Mutating an antibody Fv against a Rhizobium DUF982 protein

The target is a DUF982 domain-containing protein from Rhizobium sp. Root1220, possibly just one domain of it: MRWTAPVAIRIGKRSSEFVHGPDEAIFFLEHRWPCNKGAQFEVARRRCVEAINQLEHPETAREAFIAAADEAKVLA

The starting Fv, with its heavy and light chains each numbered sequentially: VH: EVQLQQSGTVLARPGASVKMSCEASGYTFTKYDIHWVKQRPGQGLEWIGAILPRLNIASYIQKFKGKAKLTAVTSTTSVYMELSSLTNEDSAVYYCTLGQSNGPFAYWGQGTLVTVSA VL: EIVLTQSPVTLSVTPGDSVSLSCRASRDVDNYLHWFQQTSHESPRLLIKYANQRASGIPSRFSGSGSGTDFTLSINSVETEDFGMYFCQQDDEFSYTFGGGTKLEIK

Folding the sequences together gives this model.
Amino acid sequence: MRWTAPVAIRIGKRSSEFVHGPDEAIFFLEHRWPCNKGAQFEVARRRCVEAINQLEHPETAREAFIAAADEAKVLA
Amino acid sequence: EVQLQQSGTVLARPGASVKMSCEASGYTFTKYDIHWVKQRPGQGLEWIGAILPRLNIASYIQKFKGKAKLTAVTSTTSVYMELSSLTNEDSAVYYCTLGQSNGPFAYWGQGTLVTVSA
Amino acid sequence: EIVLTQSPVTLSVTPGDSVSLSCRASRDVDNYLHWFQQTSHESPRLLIKYANQRASGIPSRFSGSGSGTDFTLSINSVETEDFGMYFCQQDDEFSYTFGGGTKLEIK
Repeated sequence: MRWTAPVAIRIGKRSSEFVHGPDEAIFFLEHRWPCNKGAQFEVARRRCVEAINQLEHPETAREAFIAAADEAKVLA
Repeated sequence: EVQLQQSGTVLARPGASVKMSCEASGYTFTKYDIHWVKQRPGQGLEWIGAILPRLNIASYIQKFKGKAKLTAVTSTTSVYMELSSLTNEDSAVYYCTLGQSNGPFAYWGQGTLVTVSA
Repeated sequence: EIVLTQSPVTLSVTPGDSVSLSCRASRDVDNYLHWFQQTSHESPRLLIKYANQRASGIPSRFSGSGSGTDFTLSINSVETEDFGMYFCQQDDEFSYTFGGGTKLEIK
């Protein structure tokens, strides 16, 4: 399941990446996300799982992911 | 000690499906994702995708979307890969592997040989 | 997609020789480049992580160098157990690309 537009992120010293959907996003949230995860991180994780399970619109997960990326200062 | 124990050799016919397993032990199963790597005879290594066992959610490189399906069973600390619509190109050794703490692949299963023949 | 190009394809040496294996990335991967060894019909073995850090249990005759796009694996005084395939692999991107490999063989 893909978003209509990817979200660009940059985590740590790694190159910027385009995240194309909630299935890709969940891997970054679970394993590469910076420490001190806040409220937007938790919302994004939940929304991405819901979108993967077809319980939520994928674009709602995209909005939540952008908010989490902004919170973590990884929005590119 | 971390161990990844893979299921045995599979002989299959073109068009069929095969399902292989990777049983993990020696670490907290839900803490790390398991990755799958393909190696054709005498050739290099090709990353297929990964699964998050805690969520039973997988991601694949484009080439393997629709070809491979990863699932996890927490009660047996096992991951499964199913390959569908088999062709000769699917004949290979398939490895499961993991890296702790978002690191490189430090632990490998012994591999599962899949042979597809008419 | 990041492409990793390894050279030479095959390297024939006598035990005791010192060798260098090259891996070039199609774009800058910083230090997110790892080296693996595969001997006989065994699973790959992690040798070097993050360009220059030896993995646990790896002999000091193995060393890595480089950053960005050009990386080198060096083996000082090759031993008979060292013959086999060597692969580089990147995880700068989540796609985890491998190089095509270099075969180190006895001559």

Every structure and effect described here comes from computational prediction rather than measurement.

Trial 1 pairs light Tyr32Arg with light Phe94Tyr and ranks far worse than the starting design, our initial reference. Light Tyr32 lies against target Lys13 and Arg14, and light Phe94 against target Phe27 and Phe28, but the variant has no reliable pose. A positive charge beside two basic residues could be responsible, as could a hydroxyl among aromatic rings.

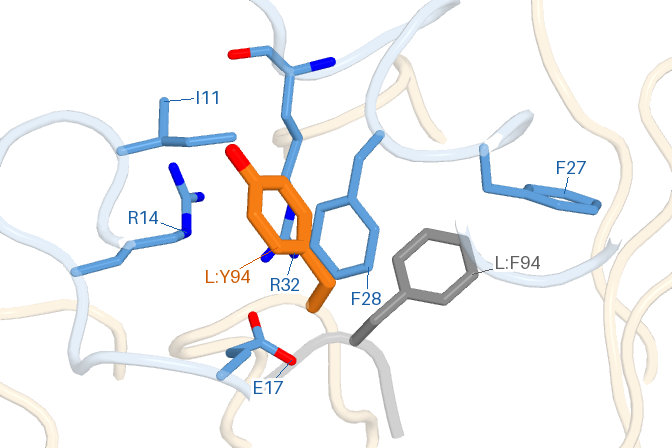
Light Phe94Tyr, overlaid on the reference pose near target Phe27, Phe28 and Arg32, with the old side chain gray, the new one orange and target residues blue. In every panel, a dashed line is a polar contact in that particular model; the text follows the consensus of the predictions, so the two can differ.

In trial 2, heavy Ala58Phe, light Arg27Asn and light Glu93Lys are predicted to diminish binding sharply. The original residues only graze the target: heavy Ala58 at Asp23 and Phe27, light Arg27 at Ser15, and light Glu93 at Glu17 and Arg32. Such slight contacts do not explain why the model can no longer place the Fv.

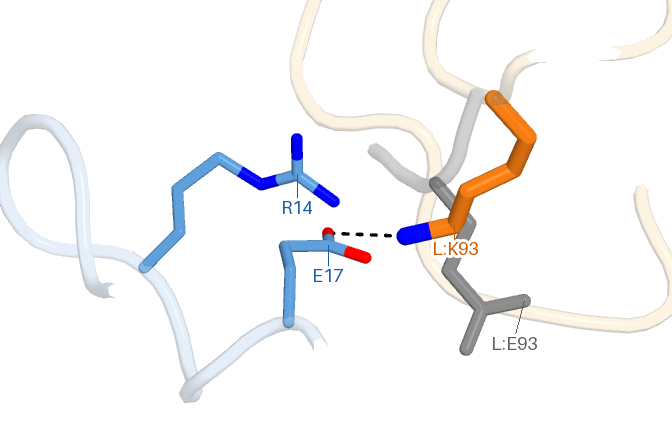
Light Glu93Lys with target Arg14 and Glu17.

Heavy Ala50Met and light Phe94Asp, in trial 3, rank far worse. Both original side chains rest on target Phe27, and no dependable arrangement emerges without them. Methionine may crowd that ring, while aspartate would bring a charge into a nonpolar contact.

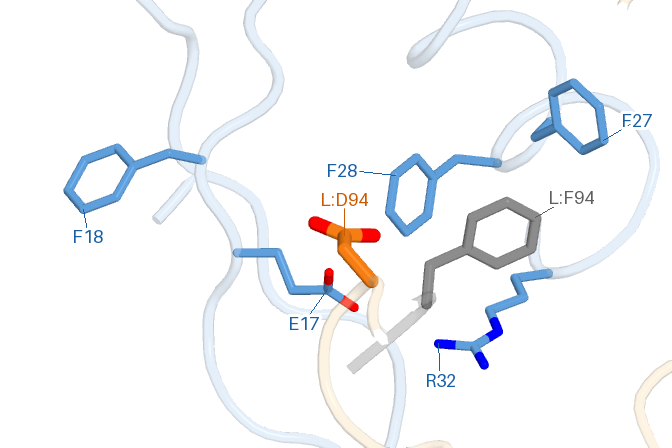
Light Phe94Asp, overlaid on the reference pose near target Phe27, Phe28 and Arg32.

Trial 4 combines heavy Leu52Phe and heavy Ser59Tyr, with a large predicted loss of binding. Heavy Leu52 sits against target helix residues Ile26, Phe27, Glu30 and His31, and heavy Ser59 also meets Phe27. The variant's placement is uncertain, but I suspect there is too little room for two more rings.

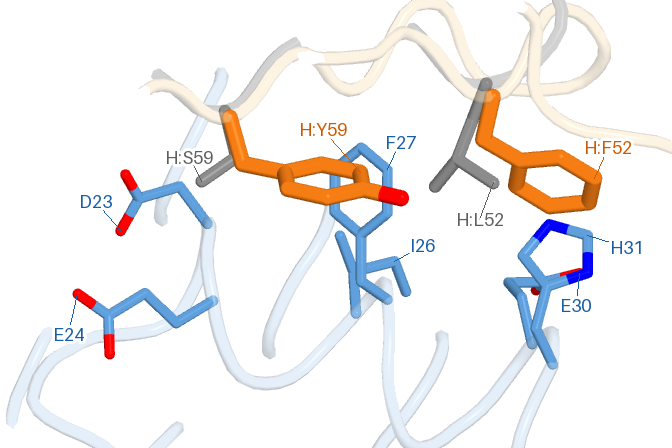
Heavy Leu52Phe and Ser59Tyr, overlaid on the reference pose near target Ile26, Phe27, Glu30 and His31.

Trial 5 brings heavy Ile57Tyr, heavy Ser59Lys and light Asp30Gln, and ranks far below the reference. Heavy Ile57 normally makes a hydrophobic contact with target Ile52, while light Asp30 just brushes target Lys13. Both heavy mutations add bulk against the helical surface, though without a trustworthy complex I cannot single out a cause.

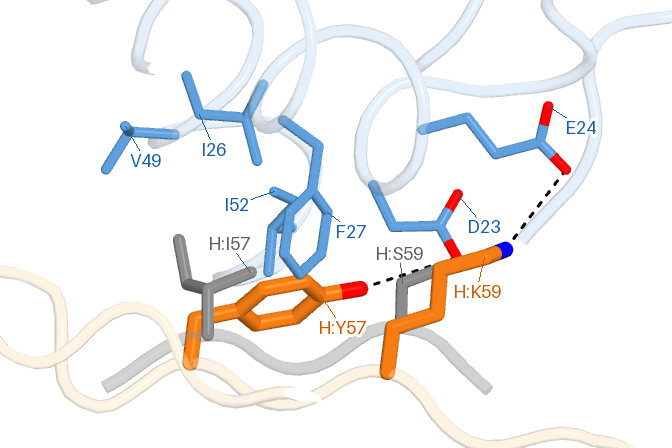
Heavy Ile57Tyr and Ser59Lys with target Ile26, Phe27 and Ile52.

With heavy Asp33Leu, heavy Leu55Phe and light Glu93Gly, trial 6 is predicted to diminish binding greatly. In the reference, heavy Asp33 touches target His31, and heavy Leu55 covers target Ile26 and Glu30. The variant finds no convincing pose. Losing a polar partner for histidine, enlarging the leucine or loosening light CDR3 with glycine could each contribute.

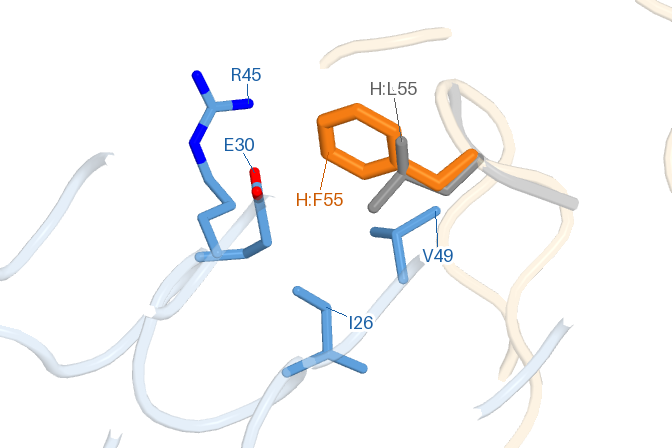
Heavy Leu55Phe, overlaid on the reference pose near target Ile26, Glu30 and Val49.

Trial 7 tests heavy Ser59Asp alone, and it ranks far worse. The serine's contact with target Phe27 gives way to an unresolved interface. A carboxylate probably sits badly against that ring, with target Asp23 and Glu24 nearby. Taken with the tyrosine and lysine variants, this suggests a site suited to something small and neutral.

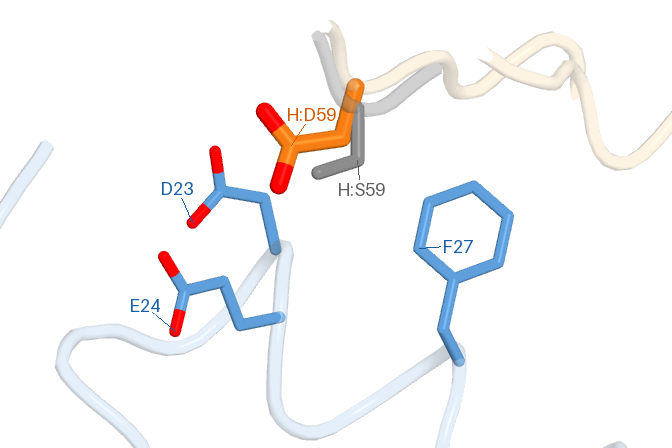
Heavy Ser59Asp with target Asp23, Glu24 and Phe27.

Light Phe94Leu, the only mutation in trial 8, ranks worse. Leucine is still hydrophobic, yet the pose becomes unreliable once the ring against target Phe27 and Phe28 is gone. I infer that this spot favors phenylalanine's flat, nonpolar face, which also fits the tyrosine and aspartate results.

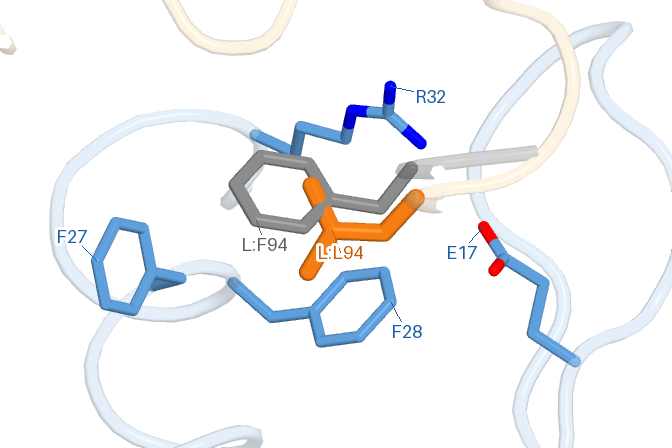
Light Phe94Leu with target Phe27, Phe28 and Arg32.

For trial 9, heavy Leu52Phe joins light Tyr32Asp, and predicted binding drops steeply. Again the Fv cannot be placed with confidence. Aspartate might seem to complement target Lys13 and Arg14, but it gives up the ring lying against them. The heavy mutation could equally be the cause, by crowding target Ile26 and Phe27.

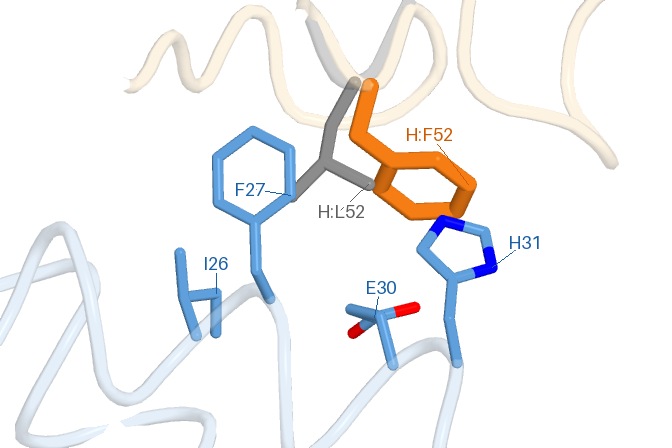
Heavy Leu52Phe, overlaid on the reference pose near target Ile26, Phe27, Glu30 and His31.

Trial 10 makes light Tyr32Phe alone, which ranks better and becomes the reference. The ring still lies against target Lys13 and Arg14, so the hydroxyl appears dispensable. What seems useful is a flat surface for their long side chains, which neither arginine nor aspartate provides as well. Elsewhere, heavy Asp33 gains a hydrogen bond to target His31 and light Glu93 settles against target Glu17, perhaps through a small shift in seating.

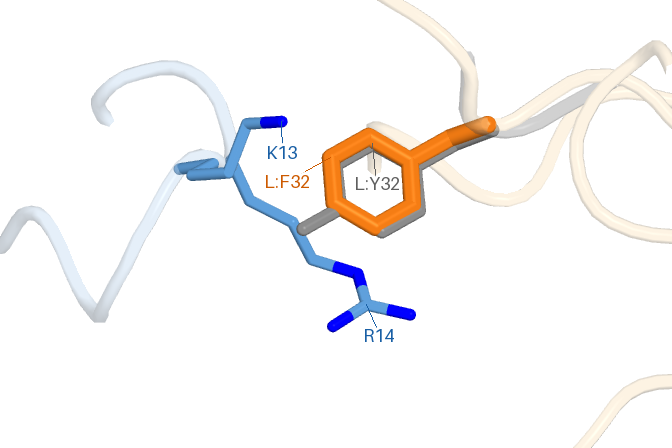
Light Tyr32Phe with target Lys13 and Arg14.

Heavy Asp33Tyr, heavy Ala50Ile and light Phe94Gln make up trial 11, which ranks far worse than this reference. All three original residues touch target Phe27, and heavy Asp33 also hydrogen bonds to His31. No credible pose survives, plausibly because the mutations crowd Phe27 from the heavy side while removing its aromatic partner on the light side.

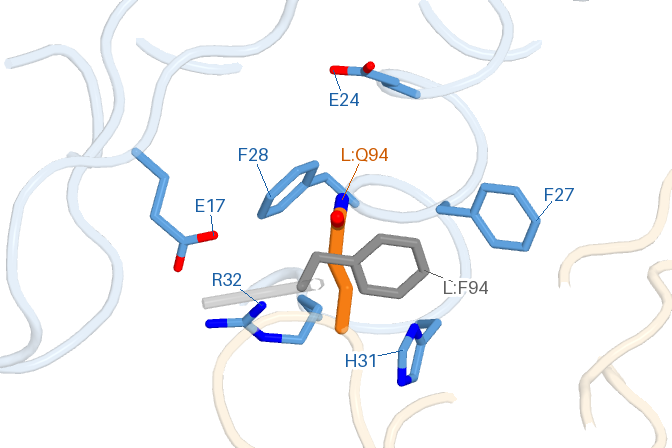
Light Phe94Gln with target Phe27, Phe28 and Arg32.

In trial 12, light Asp92Val by itself is predicted to diminish binding considerably. The aspartate hydrogen bonds to both the side chain and backbone of target Ser15. Valine's side chain can do neither, and the complex becomes ill defined, suggesting that this reference depends on those bonds.

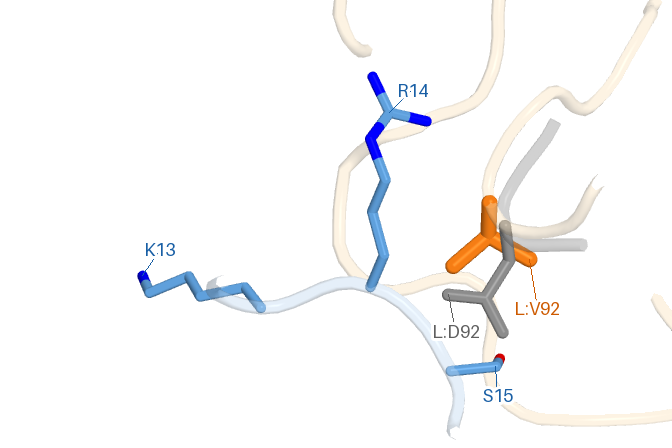
Light Asp92Val with target Lys13, Arg14 and Ser15.

Trial 13 couples light Asp92Val with heavy Ile57Val and ranks far worse, though here the contacts can be read. Heavy Val57 still reaches target Ile52. Light Val92 leans on target Arg14 and Ser15, with a backbone-to-backbone hydrogen bond to the serine. That apparently does not offset the wider losses: the heavy Asp33 bond to target His31, a light Asp30 salt bridge to target Lys13, and the light Glu93 contact with target Glu17.

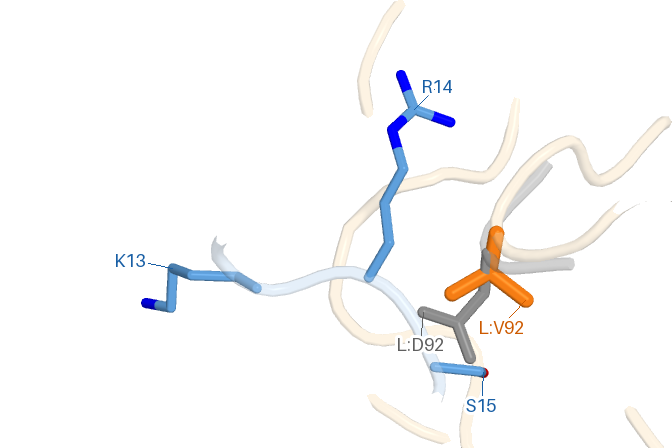
Light Asp92Val beside target Arg14 and Ser15.

Trial 14 puts heavy Ile57Val with heavy Asp33Glu, and the pair is predicted to boost binding strongly, becoming the reference. Heavy Glu33 keeps the contacts with target Phe27 and His31, hydrogen bond included, and adds a salt bridge to target Arg32, presumably through its longer reach. Heavy Val57 touches target Ile26 as well as Ile52, and light Phe94 now meets target Arg32. Two backbone-mediated hydrogen bonds disappear, from heavy Asn102 to target His31 and from light Asp91 to target Arg32. The salt bridge is an attractive explanation, but neither mutation is tested alone.

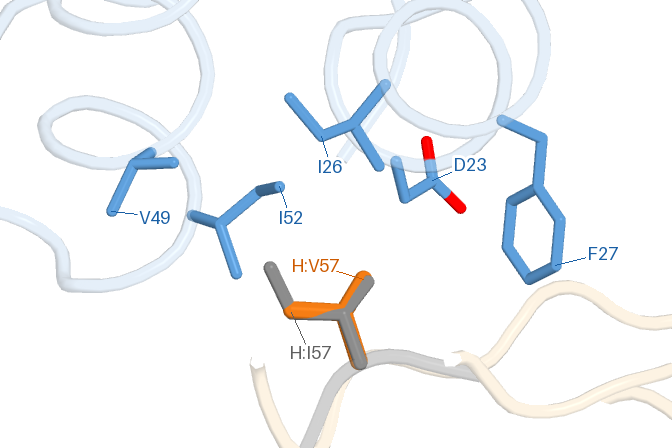
Heavy Ile57Val with target Ile26, Phe27 and Ile52.

In trial 15, heavy Gly99Leu, light Asp92Val and light Tyr96Gln together rank better and are carried forward. Heavy Leu99 just reaches target Arg32, where glycine had no stable contact. Light Gln96 loses the tyrosine's hydrogen bond to that arginine and makes no lasting contact of its own. Light Val92 trades aspartate's hydrogen bonds for packing on target Arg14 and a backbone bond to Ser15, while light Asp30 touches target Lys13 without its salt bridge. These contacts do not readily explain the gain. Perhaps heavy Glu33, by holding target Arg32, makes the other polar bonds less necessary, so that valine is tolerated here.

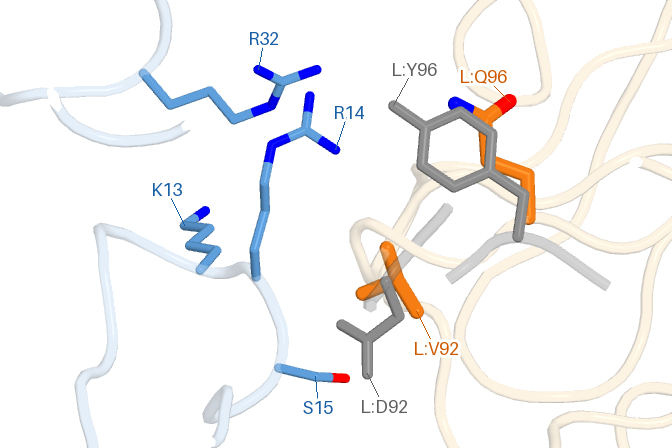
Light Asp92Val and Tyr96Gln with target Arg14, Ser15 and Arg32.

This design is the best overall, ranking far better than the start with a confidently predicted interface. It carries heavy Asp33Glu, Ile57Val and Gly99Leu, and light Tyr32Phe, Asp92Val and Tyr96Gln.

Its sequence is: VH: EVQLQQSGTVLARPGASVKMSCEASGYTFTKYEIHWVKQRPGQGLEWIGAILPRLNVASYIQKFKGKAKLTAVTSTTSVYMELSSLTNEDSAVYYCTLLQSNGPFAYWGQGTLVTVSA VL: EIVLTQSPVTLSVTPGDSVSLSCRASRDVDNFLHWFQQTSHESPRLLIKYANQRASGIPSRFSGSGSGTDFTLSINSVETEDFGMYFCQQDVEFSQTFGGGTKLEIK

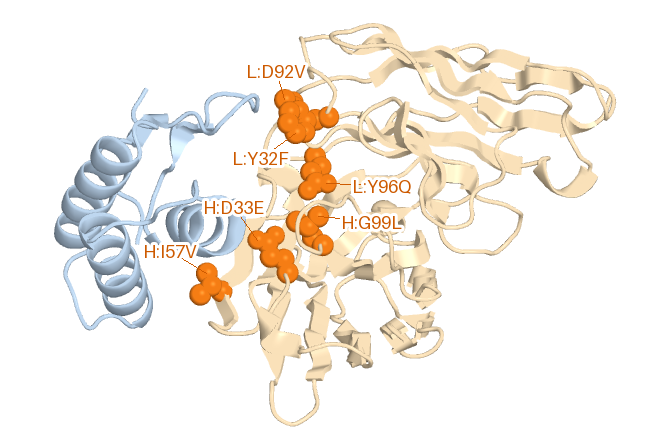
The final complex, with the target pale blue, the Fv pale orange and the mutated side chains as orange spheres.

For this target, the predictions favor a close fit around the helix bearing Phe27. That ring is met by light Phe94 and by small side chains, heavy Ala50 and Ser59. Aliphatic heavy Leu52, Leu55 and Val57 cover the neighboring patch of target Ile26, Val49 and Ile52. Around these, the favored design pairs charges: heavy Glu33 with target Arg32 while also bonding to His31, heavy Arg54 with target Glu30, and light Asp91 with target Arg14. The target's Lys13 and Arg14 loop appears to suit a plain aromatic ring at light 32.

The clearest things to avoid, on these predictions, are an acid at heavy 59 and giving up the ring at light 94. Bulkier residues at heavy 50, 52, 55 and 57, and charges at light 32, also look unfavorable, though they appear only in combinations. Light 92 depends on context: valine is costly alone and acceptable only alongside the other final mutations, so aspartate is the safer predicted partner for target Ser15.